Designing a minibinder against a Tenacibaculum 2OG-Fe(II) oxygenase

The target was a 2OG-Fe(II) oxygenase, or possibly one domain of it, from Tenacibaculum sp. GRR-S3-23. Its binding site combined a helical surface with neighboring β-strands and loops. All structures here were modeled, so every effect on binding is a prediction rather than a measurement.

Target sequence: MFNTCDDELRKSTVVFIENTPENEWIYNRLAGLAIQCNNERYWFDLLGFHNNLQLASYTEGDFFDWHLDFGAGEISDRKLSISMQLSDSDDYEGGDLQFMMNQKIVTAPREKETIIVFPSFMMHLVTPITKGVRKSMVGWIAGPPYR

Starting binder, 68 residues: MPPYFEFDDEDDFPIFRVPLTDEEEEEARRAAREWAEENGMPGLADNLFFTLEEAERLDEYLRRHLGR

Predicted starting complex, target first:
Amino acid sequence: MFNTCDDELRKSTVVFIENTPENEWIYNRLAGLAIQCNNERYWFDLLGFHNNLQLASYTEGDFFDWHLDFGAGEISDRKLSISMQLSDSDDYEGGDLQFMMNQKIVTAPREKETIIVFPSFMMHLVTPITKGVRKSMVGWIAGPPYR
Amino acid sequence: MPPYFEFDDEDDFPIFRVPLTDEEEEEARRAAREWAEENGMPGLADNLFFTLEEAERLDEYLRRHLGR
Repeated sequence: MFNTCDDELRKSTVVFIENTPENEWIYNRLAGLAIQCNNERYWFDLLGFHNNLQLASYTEGDFFDWHLDFGAGEISDRKLSISMQLSDSDDYEGGDLQFMMNQKIVTAPREKETIIVFPSFMMHLVTPITKGVRKSMVGWIAGPPYR
Repeated sequence: MPPYFEFDDEDDFPIFRVPLTDEEEEEARRAAREWAEENGMPGLADNLFFTLEEAERLDEYLRRHLGR
């Protein structure tokens, strides 16, 4: 059902990237890509980013265990998750973004600047970092609540 | 013809957009414009890919605002 302790679910550091005139182009690019993916595959009704983008950093020993980005309360309106790889793949070991799909694990590409779009209800994790630093930029596009 | 994503059936749920090379940018711009028009969203065309120059701009911004 739930993990027994939040300290055992995720270890990372997070900084926020505010939507300002200087940053608006980043938000627009991610939104555009998400809209394209949605139109081609997912067909959610989308309202846009309701929260700031996060810059997540994972250093040695850091991880994010199996979880959904969607849940009760304040995150119940999330439809699509967007992740952008920000570290060169050679700058870290471990730190793979992986998805559970019908008991098969799918691993995202490690190339810097790869953008990953997926429904917020997909089970995923970041494997432990064993060396170096993995950085990613993460955001969530909201839509009308499920009824 | 809409832009084509190469996925196998097992990987259809997450969508991965790998970065473009310099040589691919002109074709990506054309493909983005075509997709946007075909889907009734012409204003989106400039927001369907990152250029190498934009990736460098993002790197500089992140370094400046997040420290070293």

Each variant was made from the best binder so far, called the reference, and compared with it. All mutations were in the binder.

The Trp35Tyr variant's predicted affinity fell below that of the reference. In the binder's first helix, Trp35 had packed against target Gln36, Asn39 and Glu40 and hydrogen-bonded to Glu40. Tyrosine moved the hydrogen bond to Asn39 but no longer packed against that residue. The larger indole probably covered this polar surface better, and tryptophan was kept.

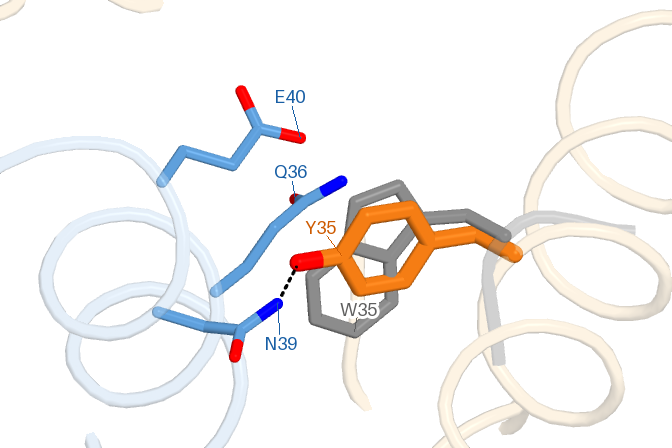
Trp35Tyr beside target Gln36, Asn39 and Glu40, with the old side chain gray, the new one orange and target residues blue. Only one of the repeated predictions is pictured each time, with dashes for its possible hydrogen bonds; the text follows the consensus of the predictions, so the two can differ.

The triple mutation Phe5Leu/Ile15Leu/Leu58Phe greatly weakened predicted binding, leaving no reliable model of the complex. Phe5 had made no steady contact, but Ile15, in the binder's second strand, had packed against target Cys37, Arg41 and Tyr42 and paired its backbone with Val117. Leu58, in the second helix, had rested on target Trp25, Ile26 and Met84. Either fit could have been spoiled by a change of shape, and the variant was dropped.

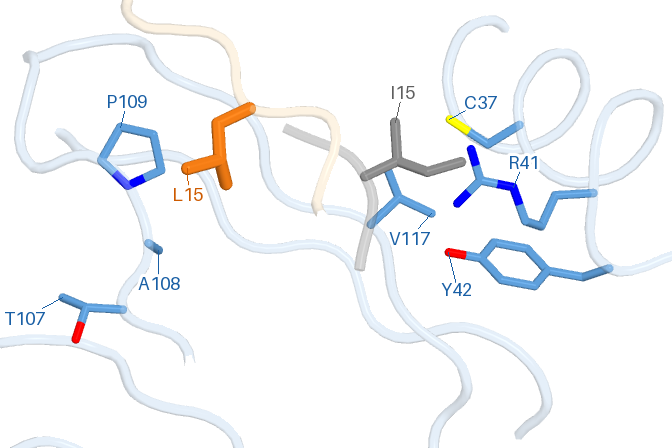
Ile15Leu laid onto the earlier pose, near target Cys37, Arg41, Tyr42 and Val117.

Pro14Phe seemed to enhance affinity in the model. Pro14, in the second strand, had packed against target Phe99, Met101 and Met122. The pose now shifted, and Phe14 took over Ile15's place against target Cys37, Arg41 and Tyr42, also touching Glu40 and pairing its backbone with Val117. The strand had in effect slipped by one residue, bringing binder Phe13 against target Phe99 and Phe118, and Phe16 against Leu33 and Cys37. Unlike proline, phenylalanine has a backbone NH for strand pairing, which together with its broad ring plausibly favored this register. The variant became the reference.

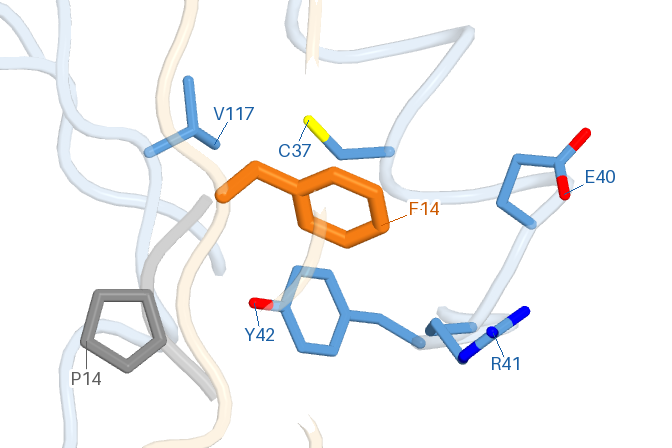
Pro14Phe with the old binder laid onto the new pose, beside target Cys37, Glu40, Arg41, Tyr42 and Val117.

With Leu58Lys, the predicted result was a severe loss of binding, and no dependable pose emerged. Leucine had occupied the hydrophobic patch formed by target Trp25, Ile26 and Met84. Burying a charge there would carry a high desolvation cost, which probably explains the result. Leu58 stayed.

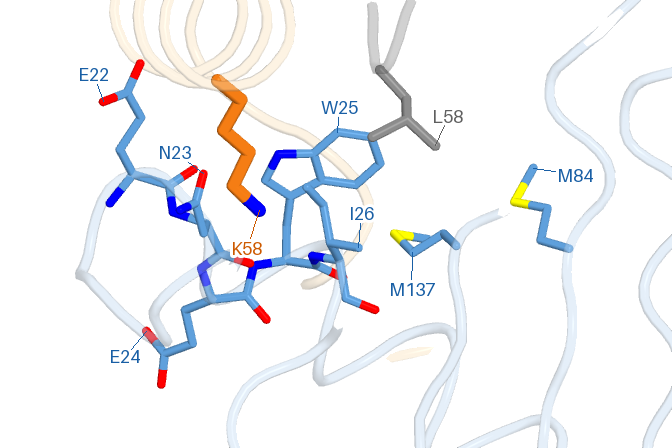
Leu58Lys laid onto the earlier pose, near target Trp25, Ile26 and Met84.

The Arg57Glu variant's affinity probably stayed level with the reference. Arg57, in the second helix, had packed against target Trp25, which glutamate only grazed. Tolerance of both a reversed charge and reduced packing suggested a peripheral role. The reference was unchanged.

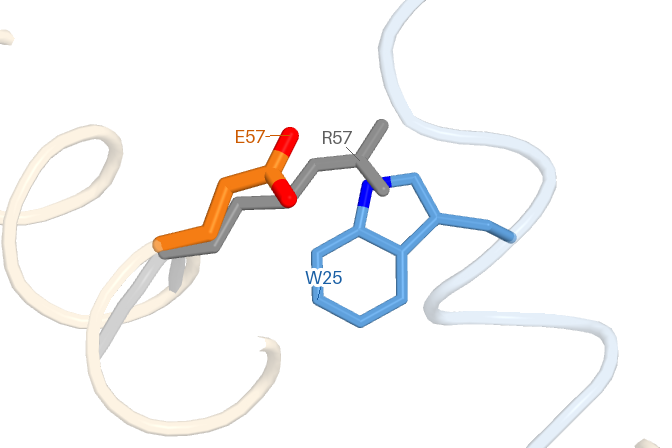
Arg57Glu beside target Trp25.

Near the binder's N-terminus, Pro2Ser left predicted binding much as it was. Proline had only brushed target Gln36, and serine made no lasting contact. Binder Tyr4 lost its hydrogen bond to target Gln36, while Val18 gained a backbone bond to target Glu113. These shifts brought no net advantage, and proline remained.

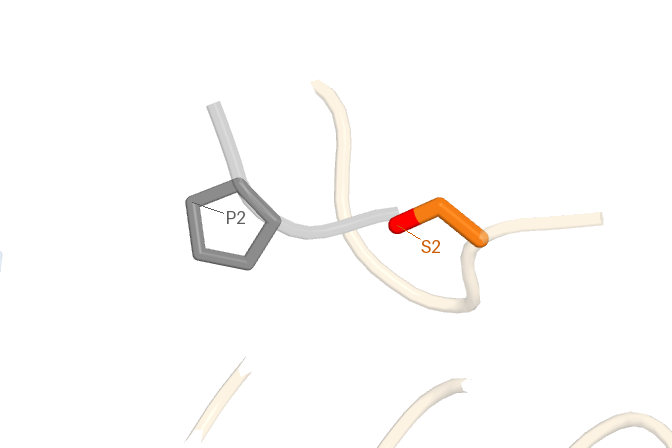
Pro2Ser with the old binder laid onto the new pose, with no target residue close enough to draw.

Phe13Ser/Phe16Leu/Arg57Gly appeared to diminish predicted affinity sharply, and the binder could not be placed with confidence. Phe13 had packed against target Phe99, Val106, Ile116 and Phe118, and Phe16 against Leu33, Cys37 and Val117. Removing both rings from the strand was a likely cause, although glycine might also have loosened the second helix. None of these mutations was kept.

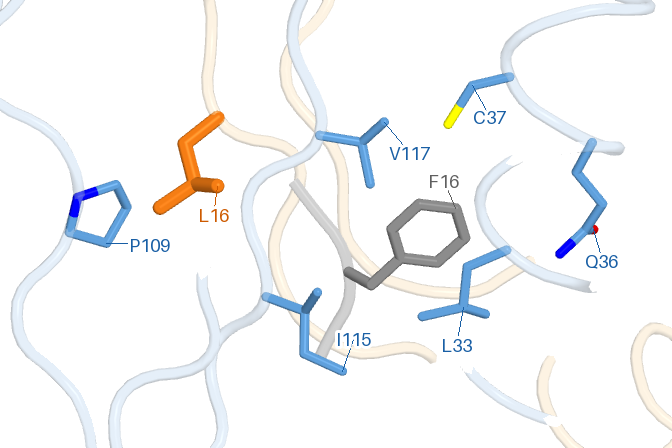
Phe16Leu laid onto the earlier pose, near target Leu33, Cys37, Ile115 and Val117.

Were the binder to take on Phe14His, little change in binding would be expected. Histidine preserved the packing against target Cys37, Arg41 and Tyr42 and the backbone pairing with Val117. It gave up contact with Glu40 but added a hydrogen bond to Tyr42. A smaller, more polar ring apparently served about as well, and Phe14 was retained.

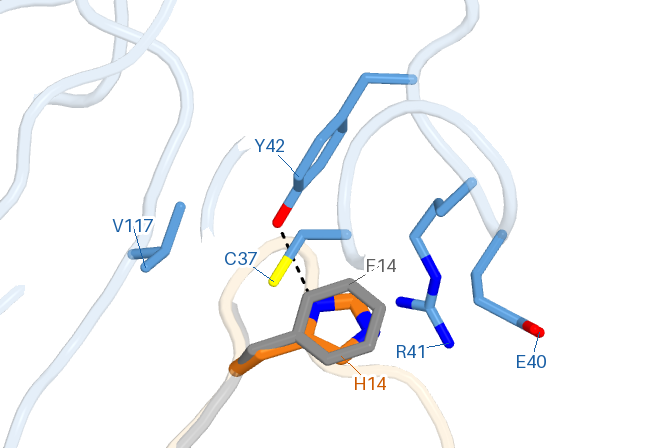
Phe14His beside target Cys37, Glu40, Arg41, Tyr42 and Val117.

The Glu54Lys variant's computed affinity sank far below the reference, with no credible pose. Glu54, in the second helix, had packed against target Trp25 and formed a salt bridge with Arg29. Lysine presumably turned that attraction into repulsion, so glutamate was kept. Charge reversal thus had very different effects at positions 54 and 57, only a helical turn apart.

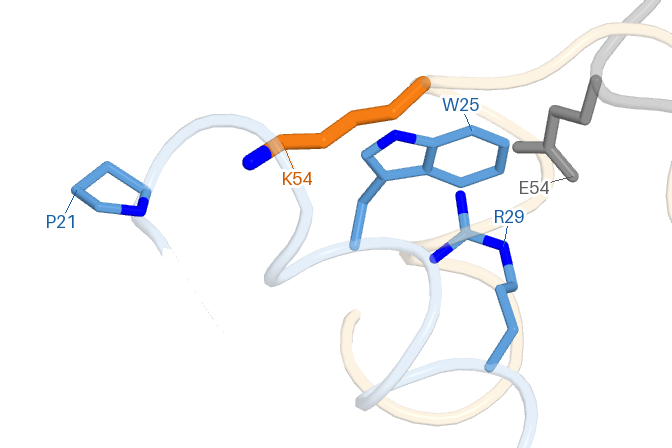
Glu54Lys laid onto the earlier pose, near target Pro21, Trp25 and Arg29.

Spanning two loops and a helix, Arg17Tyr/Asn47Pro/Glu54His greatly weakened modeled binding and left the pose uncertain. Arg17 had formed a salt bridge with target Glu111 and a hydrogen bond to Thr114, while Asn47 had hydrogen-bonded to Arg29. Losing the carboxylate at position 54 was a plausible cause, given Glu54Lys, but the three effects could not be separated. The variant was discarded.

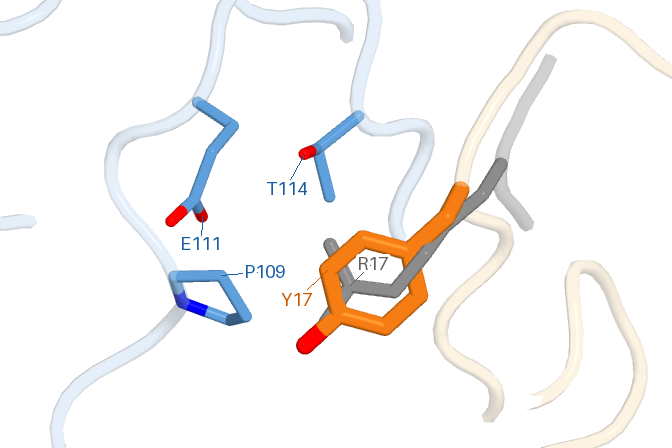
Arg17Tyr near target Pro109, Glu111 and Thr114.

Phe14Tyr seemed to leave predicted affinity intact. Like histidine, tyrosine lost contact with target Glu40 but still packed against Cys37, Arg41 and Tyr42 and paired with Val117. The site evidently accepted several aromatic rings, and the added hydroxyl offered no clear benefit. The reference stood.

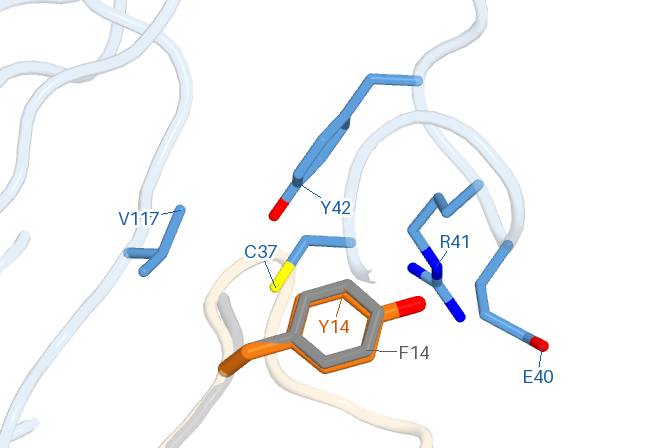
Phe14Tyr beside target Cys37, Glu40, Arg41, Tyr42 and Val117.

For Phe14Leu/Phe49Tyr/Ala55Lys, the model predicted a large loss of binding. The pose shifted: Leu14 lay against target Phe99, Met101 and Met122, much as Pro14 had, and binder Ile15 returned to target Cys37. This suggested that holding the newer register took an aromatic ring as well as a backbone NH, although leucine was not tested alone. Tyr49 gained a backbone hydrogen bond to target Arg29, and Lys55 a salt bridge with Glu113, but these did not rescue the variant, which was set aside.

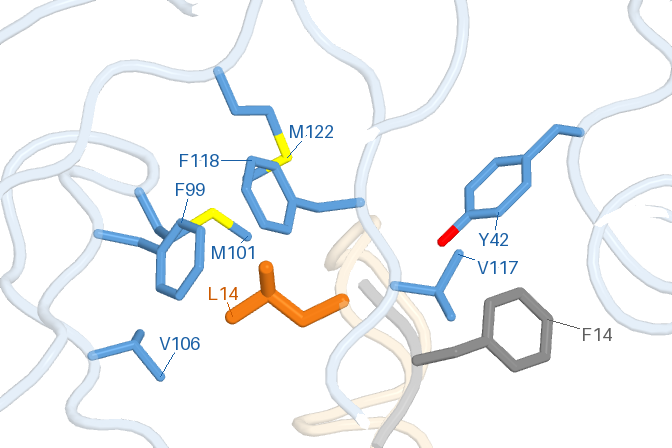
Phe14Leu with the old binder laid onto the new pose, among target Tyr42, Phe99, Met101, Val106, Phe118 and Met122.

The Phe49Met variant's affinity was predicted to match the reference. Both side chains at this loop position made only glancing contact with target Arg29 and Leu33, so there was probably little to gain or lose. Phenylalanine remained.

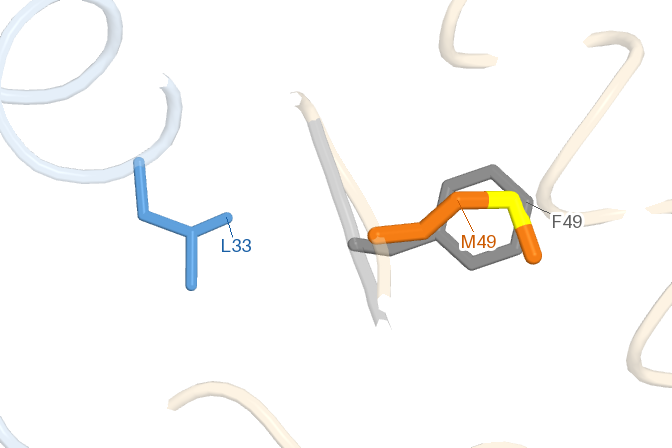
Phe49Met beside target Leu33.

In the strand and the loop between the helices, Phe16Pro/Asn47Leu/Leu48Met drastically weakened predicted binding, yielding no trustworthy complex. Phe16 had paired its backbone with target Ile115, an interaction proline would be likely to disturb. Leucine could not reproduce Asn47's side-chain hydrogen bonding, and methionine might have altered Leu48's fit against target Gly32 and Gln36. No single cause could be assigned, and all three original residues stayed.

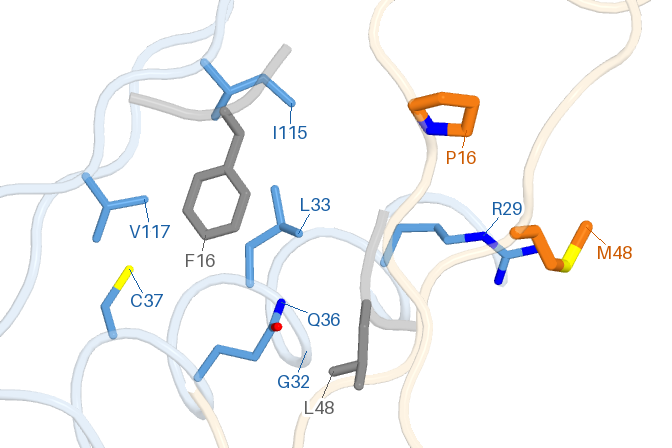
Phe16Pro and Leu48Met laid onto the earlier pose, near target Gly32, Leu33, Gln36, Cys37 and Ile115.

Leu66Met appeared to leave computed affinity unchanged. Near the end of the second helix, leucine had packed against target Val15 and Leu55. Methionine kept Leu55 and exchanged Val15 for Lys135, apparently an even trade between similar hydrophobic side chains. It was not adopted.

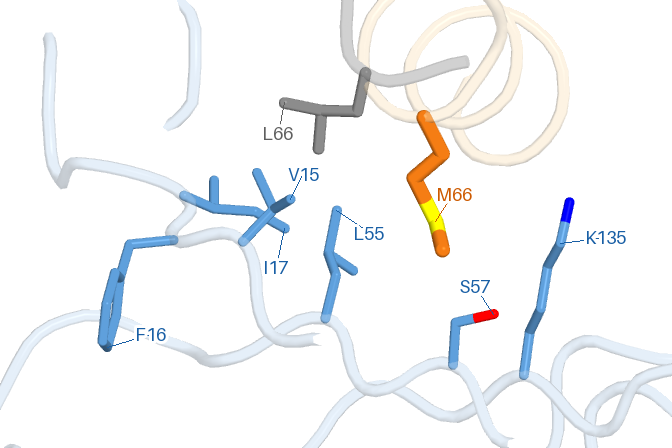
Leu66Met near target Val15, Leu55 and Lys135.

With Asp11Thr/Asp12Gly/Arg68Gln, the predicted result was an improvement in binding. Thr11 packed against target Val106, as aspartate had, and Gly12 kept the backbone hydrogen bond to Tyr42 while losing contact with Met101. At the C-terminus, where arginine had found no steady partner, Gln68 packed against target Leu55, hydrogen-bonded to Ser57 and made a backbone hydrogen bond to Lys135. These new contacts may have helped, as may the removal of two charges beside a hydrophobic surface, but no mutation was tested separately. All three were carried forward.

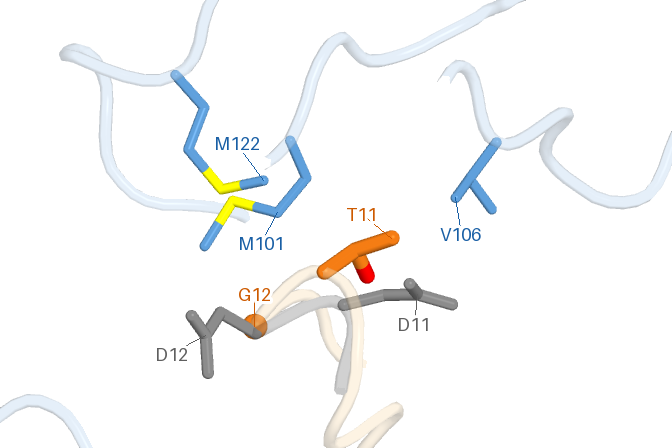
Asp11Thr and Asp12Gly near target Met101, Val106 and Met122.

The best design overall therefore carried Asp11Thr/Asp12Gly/Pro14Phe/Arg68Gln. It was predicted to bind far better than the starting binder, with a confidently modeled interface.

Final sequence: MPPYFEFDDETGFFIFRVPLTDEEEEEARRAAREWAEENGMPGLADNLFFTLEEAERLDEYLRRHLGQ

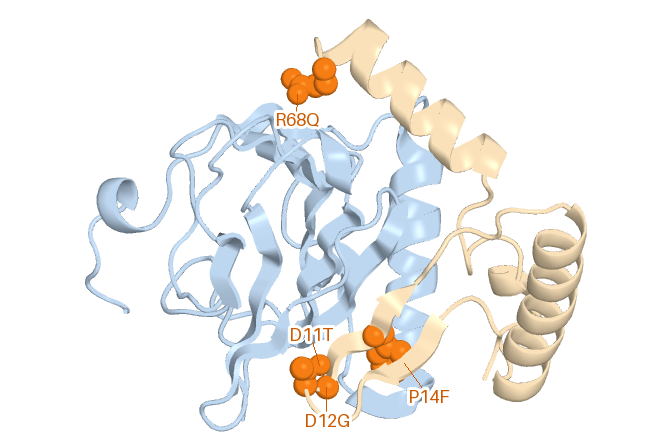
The final complex, with the target pale blue, the binder pale orange and side chains that differ from the start as orange spheres.

For this target, the predictions favored a binder strand paired with target Ile115 and Val117, with an aromatic residue at position 14 against target Cys37, Arg41 and Tyr42. Phenylalanine, histidine and tyrosine served about equally. Binder Phe13 and Phe16 supplied further hydrophobic packing, although they were mutated only in combinations. The predictions also favored tryptophan at 35 over the target's helix, an acidic residue at 54 opposite target Arg29, and leucine at 58 against target Trp25, Ile26 and Met84. Thr11, Gly12 and Gln68 were favored as a set, while positions 2, 49, 57 and 66 tolerated the substitutions tried. The changes to avoid, by these predictions, were lysine at 54 or 58, tyrosine at 35 and, less certainly, replacing the strand's aromatic rings with proline or smaller nonaromatic side chains.